A phenylalanine on a short helix stood out at this site on a bacterial cold-shock domain (CSD) protein. Beside it lay strands with exposed aromatic side chains, bordered by loops carrying lysine and arginine. The binder was an antibody Fv. All structures and binding effects described here were computed, and none was measured in a laboratory.

Target sequence: MLGKVKWFSKQKGYGFIEGDHGQDIFVHFSSIMGDGFRTLEEGQGVEFDIVQGPRGDQASNVQAR

Starting Fv: VH: EVQLVQSGAEVKKPGASVKVSCKASGYTFTDYSMHWVRQAPGQGLEWIGGILPFFGVAYYRRKFQGRVTMTADTSTSTVYMELSSLRSEDTAVYYCARILGPIDSYYSPLAYWGQGTLVTVSS VL: DVQVTQSPSSLSASVGDRVTITCRSSQSLYDDDDDNSLSWYLHKPGKAPQLLIYDVSNRESGVPDRFSGSGSGTDFTLTISSLQPEDFATYYCLQRFMPLYTFGQGTKVEIK

This is the structural model for those sequences.
Amino acid sequence: MLGKVKWFSKQKGYGFIEGDHGQDIFVHFSSIMGDGFRTLEEGQGVEFDIVQGPRGDQASNVQAR
Amino acid sequence: EVQLVQSGAEVKKPGASVKVSCKASGYTFTDYSMHWVRQAPGQGLEWIGGILPFFGVAYYRRKFQGRVTMTADTSTSTVYMELSSLRSEDTAVYYCARILGPIDSYYSPLAYWGQGTLVTVSS
Amino acid sequence: DVQVTQSPSSLSASVGDRVTITCRSSQSLYDDDDDNSLSWYLHKPGKAPQLLIYDVSNRESGVPDRFSGSGSGTDFTLTISSLQPEDFATYYCLQRFMPLYTFGQGTKVEIK
Repeated sequence: MLGKVKWFSKQKGYGFIEGDHGQDIFVHFSSIMGDGFRTLEEGQGVEFDIVQGPRGDQASNVQAR
Repeated sequence: EVQLVQSGAEVKKPGASVKVSCKASGYTFTDYSMHWVRQAPGQGLEWIGGILPFFGVAYYRRKFQGRVTMTADTSTSTVYMELSSLRSEDTAVYYCARILGPIDSYYSPLAYWGQGTLVTVSS
Repeated sequence: DVQVTQSPSSLSASVGDRVTITCRSSQSLYDDDDDNSLSWYLHKPGKAPQLLIYDVSNRESGVPDRFSGSGSGTDFTLTISSLQPEDFATYYCLQRFMPLYTFGQGTKVEIK
């Protein structure tokens, strides 16, 4: 799935991606591809998978595009 | 009153796994992250990782990545830490600890601690 | 990963002494946002760690005023103005750098 980063907090290590239909999708830094502490920037294009969490859809295998 | 009550001491053989529980009470369980910290004999405190029960997401220090799994059961307000492929170096007292402020705050030290769980790994 | 180094590793002191423990982080403020945080803990064998100071200088509830914290950037200090018998323990600083936590190696304060 393609989306755009709505916001991401380095301090909290999480944020939200806006999906193709304008939906907000939770992203945690541990779901971003790579090593160590990974971050995203507001407005950054991303590719990701959807998984189900206790509060709804969450991003997985997140990569910058 | 915030209370964190951990499961009892464990004795394990190398190569086995251990699962330690931490039952929380006295606060809204999903508002705060829970963390695990250990101390091996003669060593300092070591942060292992944390879990965000609201989101069901855990994250770990790189050293433990691949051997540790943290989970939360919101129906019982309980966090679990499972450490696999145990070695003698994993002998330690394991603590759960809750952050001082809610997960949406800017700063959160580890303010409330469980009593500790001794895990002994011996052949 | 961020490294946090305490100094000294141990010290011997008498009741009534002023004790100073330093904590140094490998990560500079110039490399990141101002949201780094540092806390200080007291730990005695057989007991859980106890939070003393958070956000560099804020004393936790119930902590005596002889404990104070200061510092900025990469260098931080815990001061005990007049050491009491109950203060013989191991002290740790804890840095939260982004969502990750790193303890210093500890400073053991022993009776002289």

Numbering runs sequentially along each chain, without an antibody scheme. Binder residues are marked heavy or light, and unmarked residues belong to the target. The parent is the best design at each point.

## Design 1: heavy 55

The first substitution was F to Y at heavy position 55 in CDR-H2, where phenylalanine lay against Y14 and F26 and made a backbone hydrogen bond to Q58. The variant was predicted to bind better and became the parent. Tyrosine kept the F26 and Q58 contacts but left Y14, so the contacts did not explain the gain.

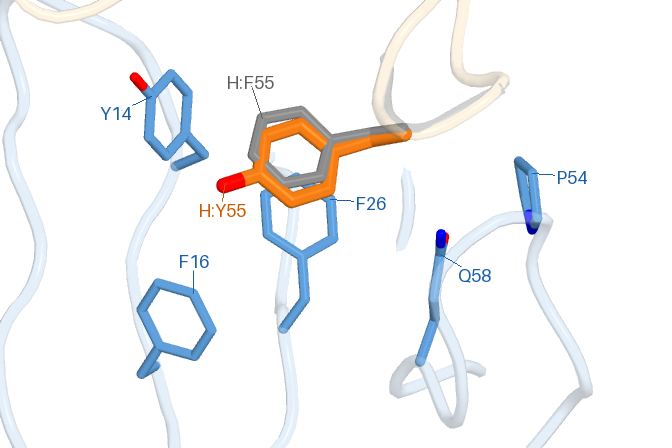
F to Y at heavy position 55, with the old side chain gray, the new one orange, and target residues including Y14, F26 and Q58 blue. Throughout, dashed lines are the polar contacts of just the one model drawn; the text counts only contacts that most of the models share.

## Design 2: heavy 55

Y to N at heavy position 55 replaced the tyrosine that met F26 and Q58. The computed call was far worse. The variant could not be placed reliably on the target. Asparagine was probably too small and polar to cover F26 as a ring could.

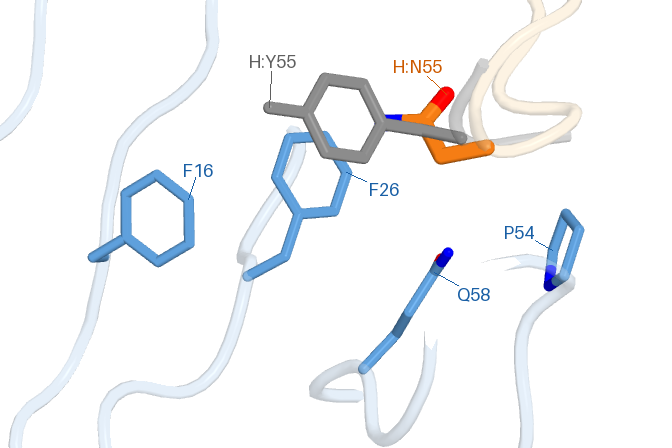
Y to N at heavy position 55, overlaid on the parent's pose near F16, F26 and Q58.

## Design 3: heavy 104 and 106

CDR-H3 received D to G at heavy position 104 and Y to S at heavy position 106. The aspartate had a backbone hydrogen bond to K12, and the tyrosine rested on Q11. The predicted binding verdict was unfavorable. Glycine preserved the bond, while serine made no lasting contact. Lost ring packing was a plausible cause, though neither substitution was tested alone.

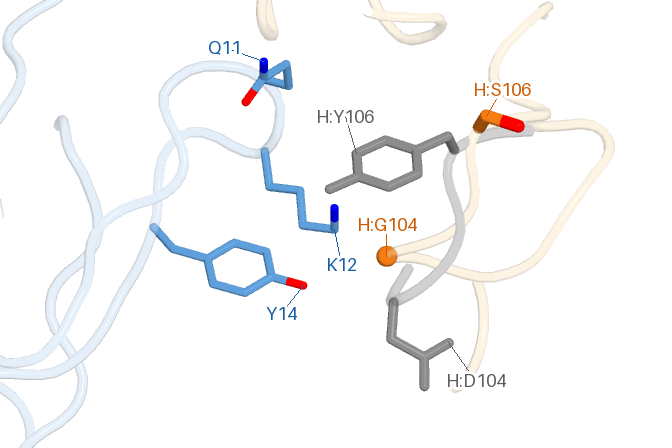
D to G at heavy position 104 and Y to S at heavy position 106, with Q11, K12 and Y14.

## Design 4: light 98

M to N at light position 98 changed a CDR-L3 residue that touched K10 and F37. Modelled association was on par with the parent, which was retained. Asparagine kept both contacts. Elsewhere, light D32 formed a salt bridge with K10, light D34 met Q11 and heavy Y55 met Y14, all without a clear net benefit.

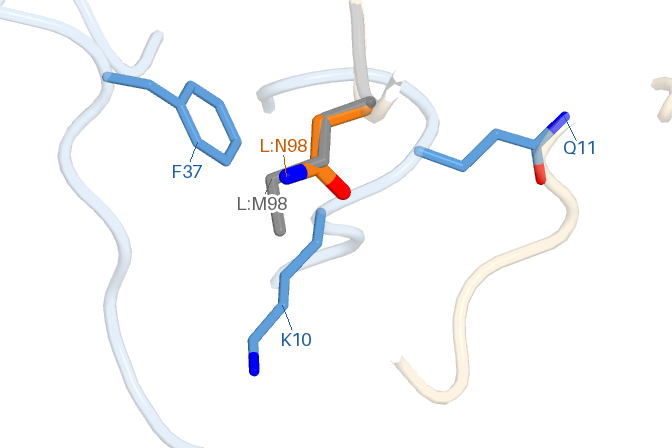
M to N at light position 98, beside K10, Q11 and F37.

## Design 5: heavy 104, light 96

D to G at heavy position 104 was paired with R to T at light position 96 in CDR-L3. The aspartate had its backbone bond to K12, and the arginine hydrogen-bonded to the Q11 backbone. The variant was predicted to bind about as well and was not kept.

Glycine only grazed K12 and Y14, threonine only grazed Q11, and light M98 left K10. New packing may have compensated, as light P99 reached Q11 and light L100 reached F29 and F37.

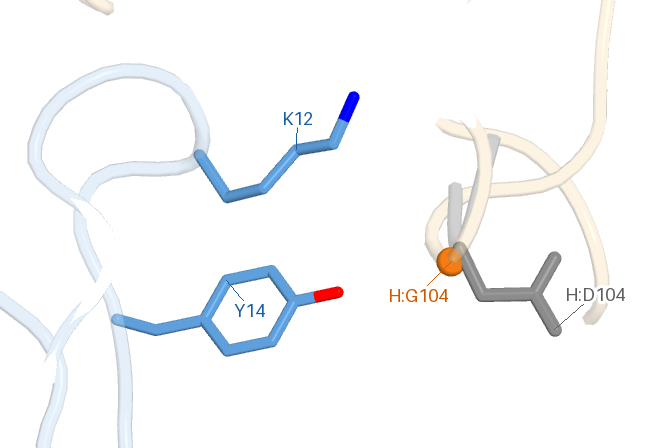
D to G at heavy position 104, near K12 and Y14.

## Design 6: heavy 53 and 54, light 34

This design combined P to Y at heavy position 53, F to E at heavy position 54 and D to N at light position 34. In CDR-H2, the proline skimmed target P54, while the phenylalanine lay against R55 and made a backbone hydrogen bond to it. The CDR-L1 aspartate skimmed Q11. The predicted call was far worse.

Glutamate still touched R55 but lost the bond, tyrosine skimmed target P54, and asparagine brushed K10. An opposite charge may have been a poor replacement for a ring against arginine, or removing proline may have reshaped the loop.

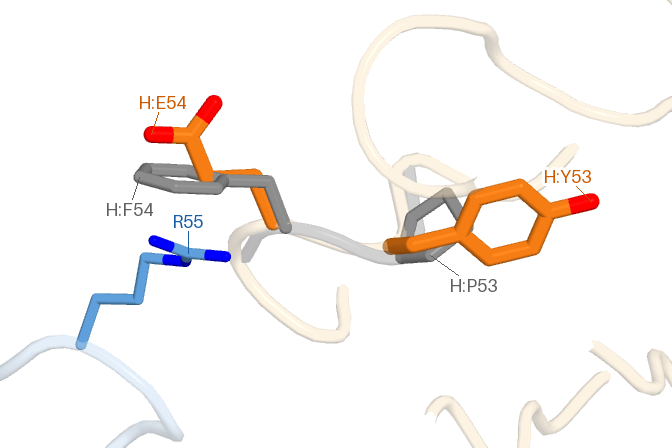
F to E at heavy position 54 and P to Y at heavy position 53, with R55.

## Design 7: heavy 57, light 35 and 96

The substitutions were V to K at heavy position 57, D to E at light position 35 and R to H at light position 96. The CDR-H2 valine sat against F26 and H28, the CDR-L1 aspartate brushed Q11, and the arginine bonded to the Q11 backbone. The computed binding verdict was strongly unfavorable. No dependable pose emerged. Forcing a long, charged lysine against the aromatic strand was one possible cause among the three.

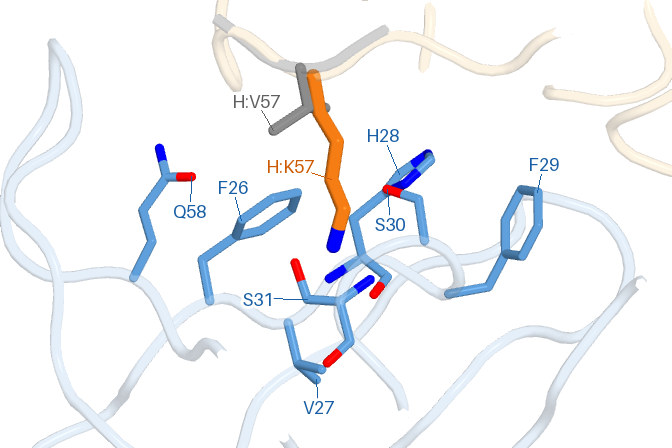
V to K at heavy position 57, overlaid on the parent's pose near F26, H28 and F29.

## Design 8: light 60, 98 and 101

The light chain received E to A at position 60 in CDR-L2, with M to N at position 98 and Y to Q at position 101 in CDR-L3. Only the methionine had steady contacts, with K10 and F37. Predicted association was favored over the parent, and all three substitutions were carried forward.

Asparagine touched only F37, and alanine and glutamine stayed off the target, but light L100 settled against F29, G36 and F37. Since the asparagine alone had been neutral, the gain probably needed at least one of the other substitutions, perhaps through a shift in CDR-L3.

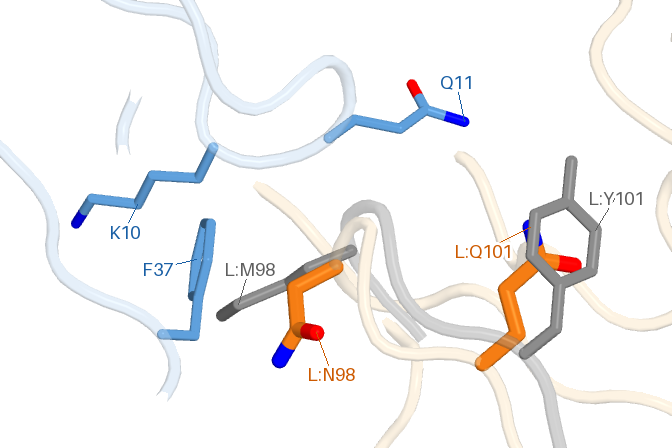
M to N at light position 98 and Y to Q at light position 101, with K10, Q11 and F37.

## Design 9: heavy 107, light 96

Y to L at heavy position 107 in CDR-H3 accompanied R to T at light position 96. The tyrosine had no persistent target contact, and the arginine bonded to the Q11 backbone. The variant was predicted to bind better and became the parent. Leucine also stayed clear of the target, and threonine scarcely reached Q11, leaving the gain unexplained by contacts.

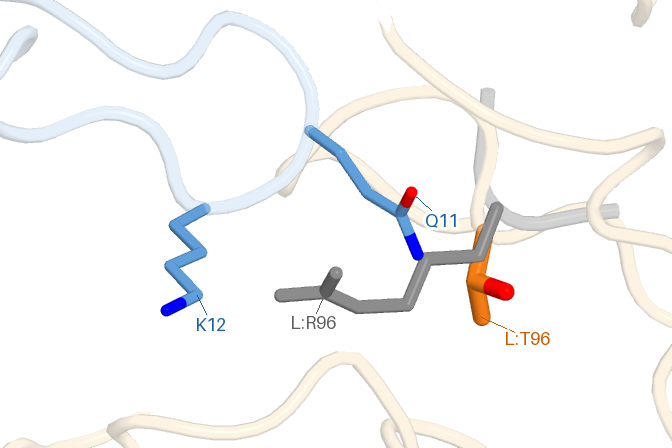
R to T at light position 96, near Q11 and K12.

## Design 10: heavy 55, light 96

Y to W at heavy position 55 came with the reversal T to R at light position 96. The tyrosine contacted F26 and Q58, and the threonine brushed Q11. The computed call was no real difference, so the parent stayed.

Tryptophan kept both contacts and added F16 and R55, while arginine restored the Q11 bond. K12 gained backbone bonds with heavy I103 and heavy S105 but lost its packing with heavy Y106. Heavy position 55 seemed to accommodate a larger ring, though the two substitutions could have offset each other.

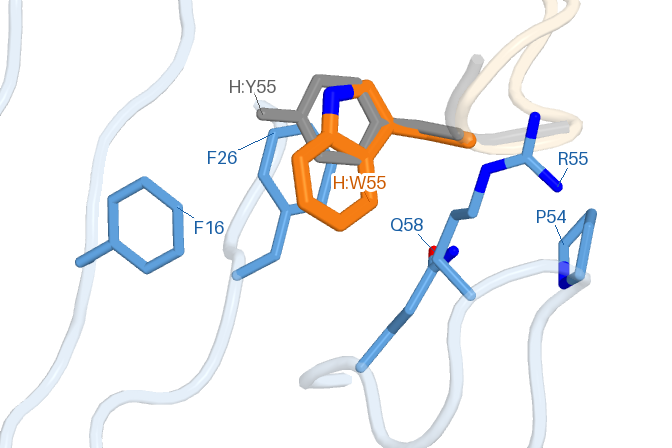
Y to W at heavy position 55, with F16, F26, R55 and Q58.

## Design 11: light 34

D to G at light position 34 removed a CDR-L1 side chain that just reached Q11. The predicted binding verdict was neutral, and the substitution was not kept. Glycine made no steady contact, suggesting that this peripheral touch had contributed little.

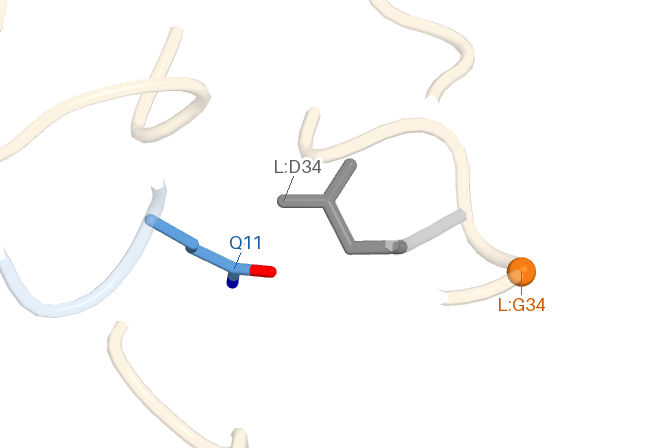
D to G at light position 34, near Q11.

## Design 12: heavy 59 and 103, light 34

This design joined Y to L at heavy position 59, I to V at heavy position 103 and D to P at light position 34. The CDR-H2 tyrosine covered H28 and F29, the CDR-H3 isoleucine had a backbone bond to Y14, and the aspartate grazed Q11. Modelled association was strongly disfavored relative to the parent.

Leucine met F29 and S30 but not H28, while valine and proline made no stable contact. Bonds from heavy D104 to K12 and light S37 to Q11 disappeared, and light P99 left G13. New heavy-chain packing against K12, Y14 and F26 apparently could not offset this widespread disturbance.

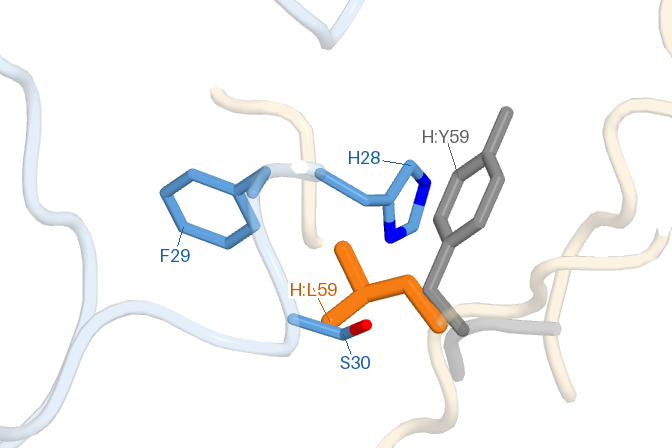
Y to L at heavy position 59, with H28, F29 and S30.

## Design 13: heavy 54, light 98

F to Y at heavy position 54 and N to V at light position 98 changed residues contacting R55 and F37, respectively. The variant was expected to bind about as well and was not adopted. Both contacts survived, including the backbone bond to R55. Keeping the ring probably sufficed at heavy position 54, and light position 98 appeared tolerant.

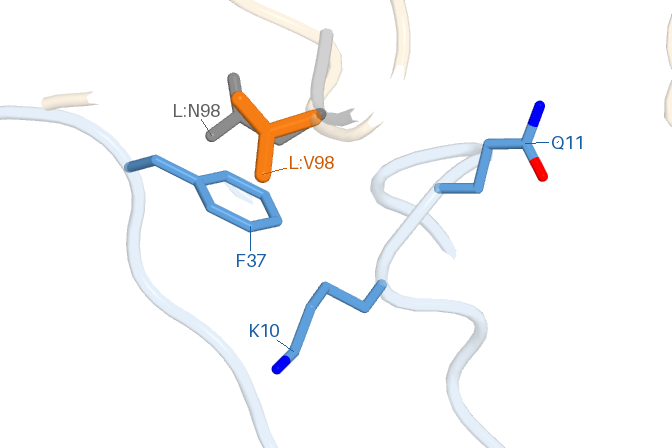
N to V at light position 98, beside K10, Q11 and F37.

## Design 14: heavy 59, light 37

Y to E at heavy position 59 was paired with S to T at light position 37 in CDR-L1. The tyrosine lay across H28 and F29, and the serine hydrogen-bonded to Q11. The predicted call was far worse. The binding geometry was uncertain. Glutamate probably suited the aromatic patch poorly, although threonine's extra methyl might also have crowded Q11.

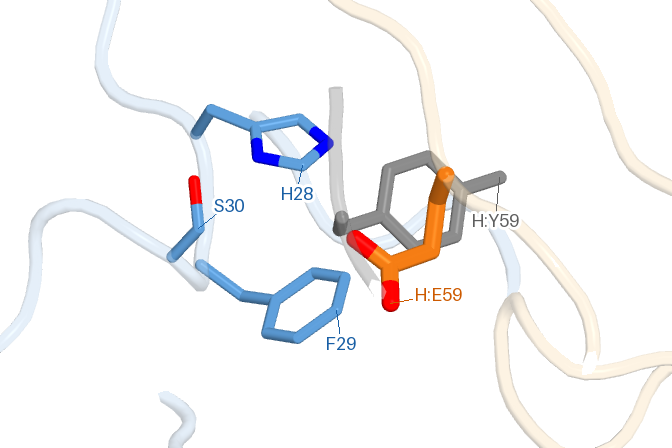
Y to E at heavy position 59, with H28, F29 and S30.

## Design 15: heavy 52 and 59, light 37

The substitutions were L to R at heavy position 52, Y to N at heavy position 59 and S to L at light position 37. The CDR-H2 leucine rested on Y14, the tyrosine covered H28 and F29, and the serine bonded to Q11. The computed binding verdict was strongly unfavorable, and no trustworthy pose was obtained. Polar groups facing aromatic residues and the missing serine hydroxyl could each have contributed.

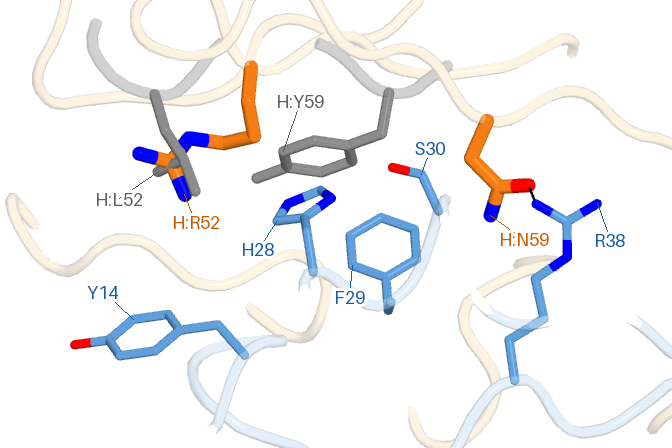
Y to N at heavy position 59 and L to R at heavy position 52, with Y14, H28 and F29.

## The resulting Fv

Design 9 was best overall and was predicted to bind far better than the start. Its heavy chain carried F to Y at position 55 and Y to L at position 107. Its light chain carried E to A at position 60, R to T at position 96, M to N at position 98 and Y to Q at position 101.

Final Fv: VH: EVQLVQSGAEVKKPGASVKVSCKASGYTFTDYSMHWVRQAPGQGLEWIGGILPFYGVAYYRRKFQGRVTMTADTSTSTVYMELSSLRSEDTAVYYCARILGPIDSYLSPLAYWGQGTLVTVSS VL: DVQVTQSPSSLSASVGDRVTITCRSSQSLYDDDDDNSLSWYLHKPGKAPQLLIYDVSNRASGVPDRFSGSGSGTDFTLTISSLQPEDFATYYCLQTFNPLQTFGQGTKVEIK

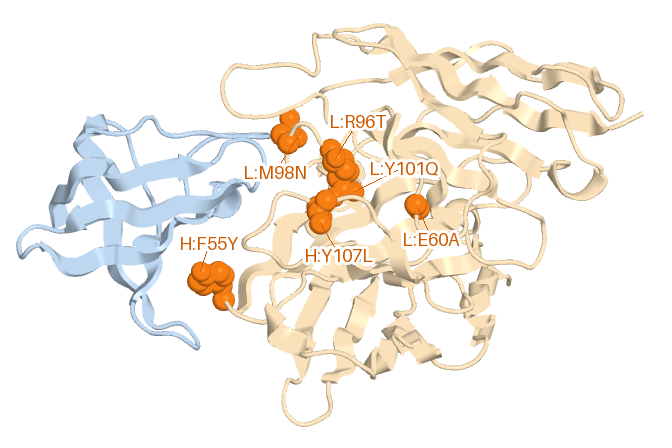
The final complex, with the target pale blue, the binder pale orange, and side chains that differ from the start as orange spheres.

## What the target wanted

The predictions favored an aromatic and hydrophobic CDR-H2. Heavy position 55 called for a ring against F26, with tyrosine ahead of phenylalanine and asparagine far behind. The best model also had a ring at heavy position 54 against R55, heavy L52 on Y14, heavy V57 on H28, and heavy Y59 across H28 and F29.

Light P99 and light L100 supplied nonpolar cover for F29 and F37. Heavy Y106 packed along Q11 and K12, supported by backbone bonds at heavy positions 103 and 104 and the bond from light S37 to Q11. Light position 98 accepted methionine, asparagine or valine, and light position 96 did not need arginine.

The predictions disfavored designs that put charge at heavy positions 52, 54, 57 or 59, or removed the ring at heavy positions 59 or 106, although those substitutions always came with others. They favored keeping the target's exposed rings covered, while extra contacts alone did not ensure better predicted binding.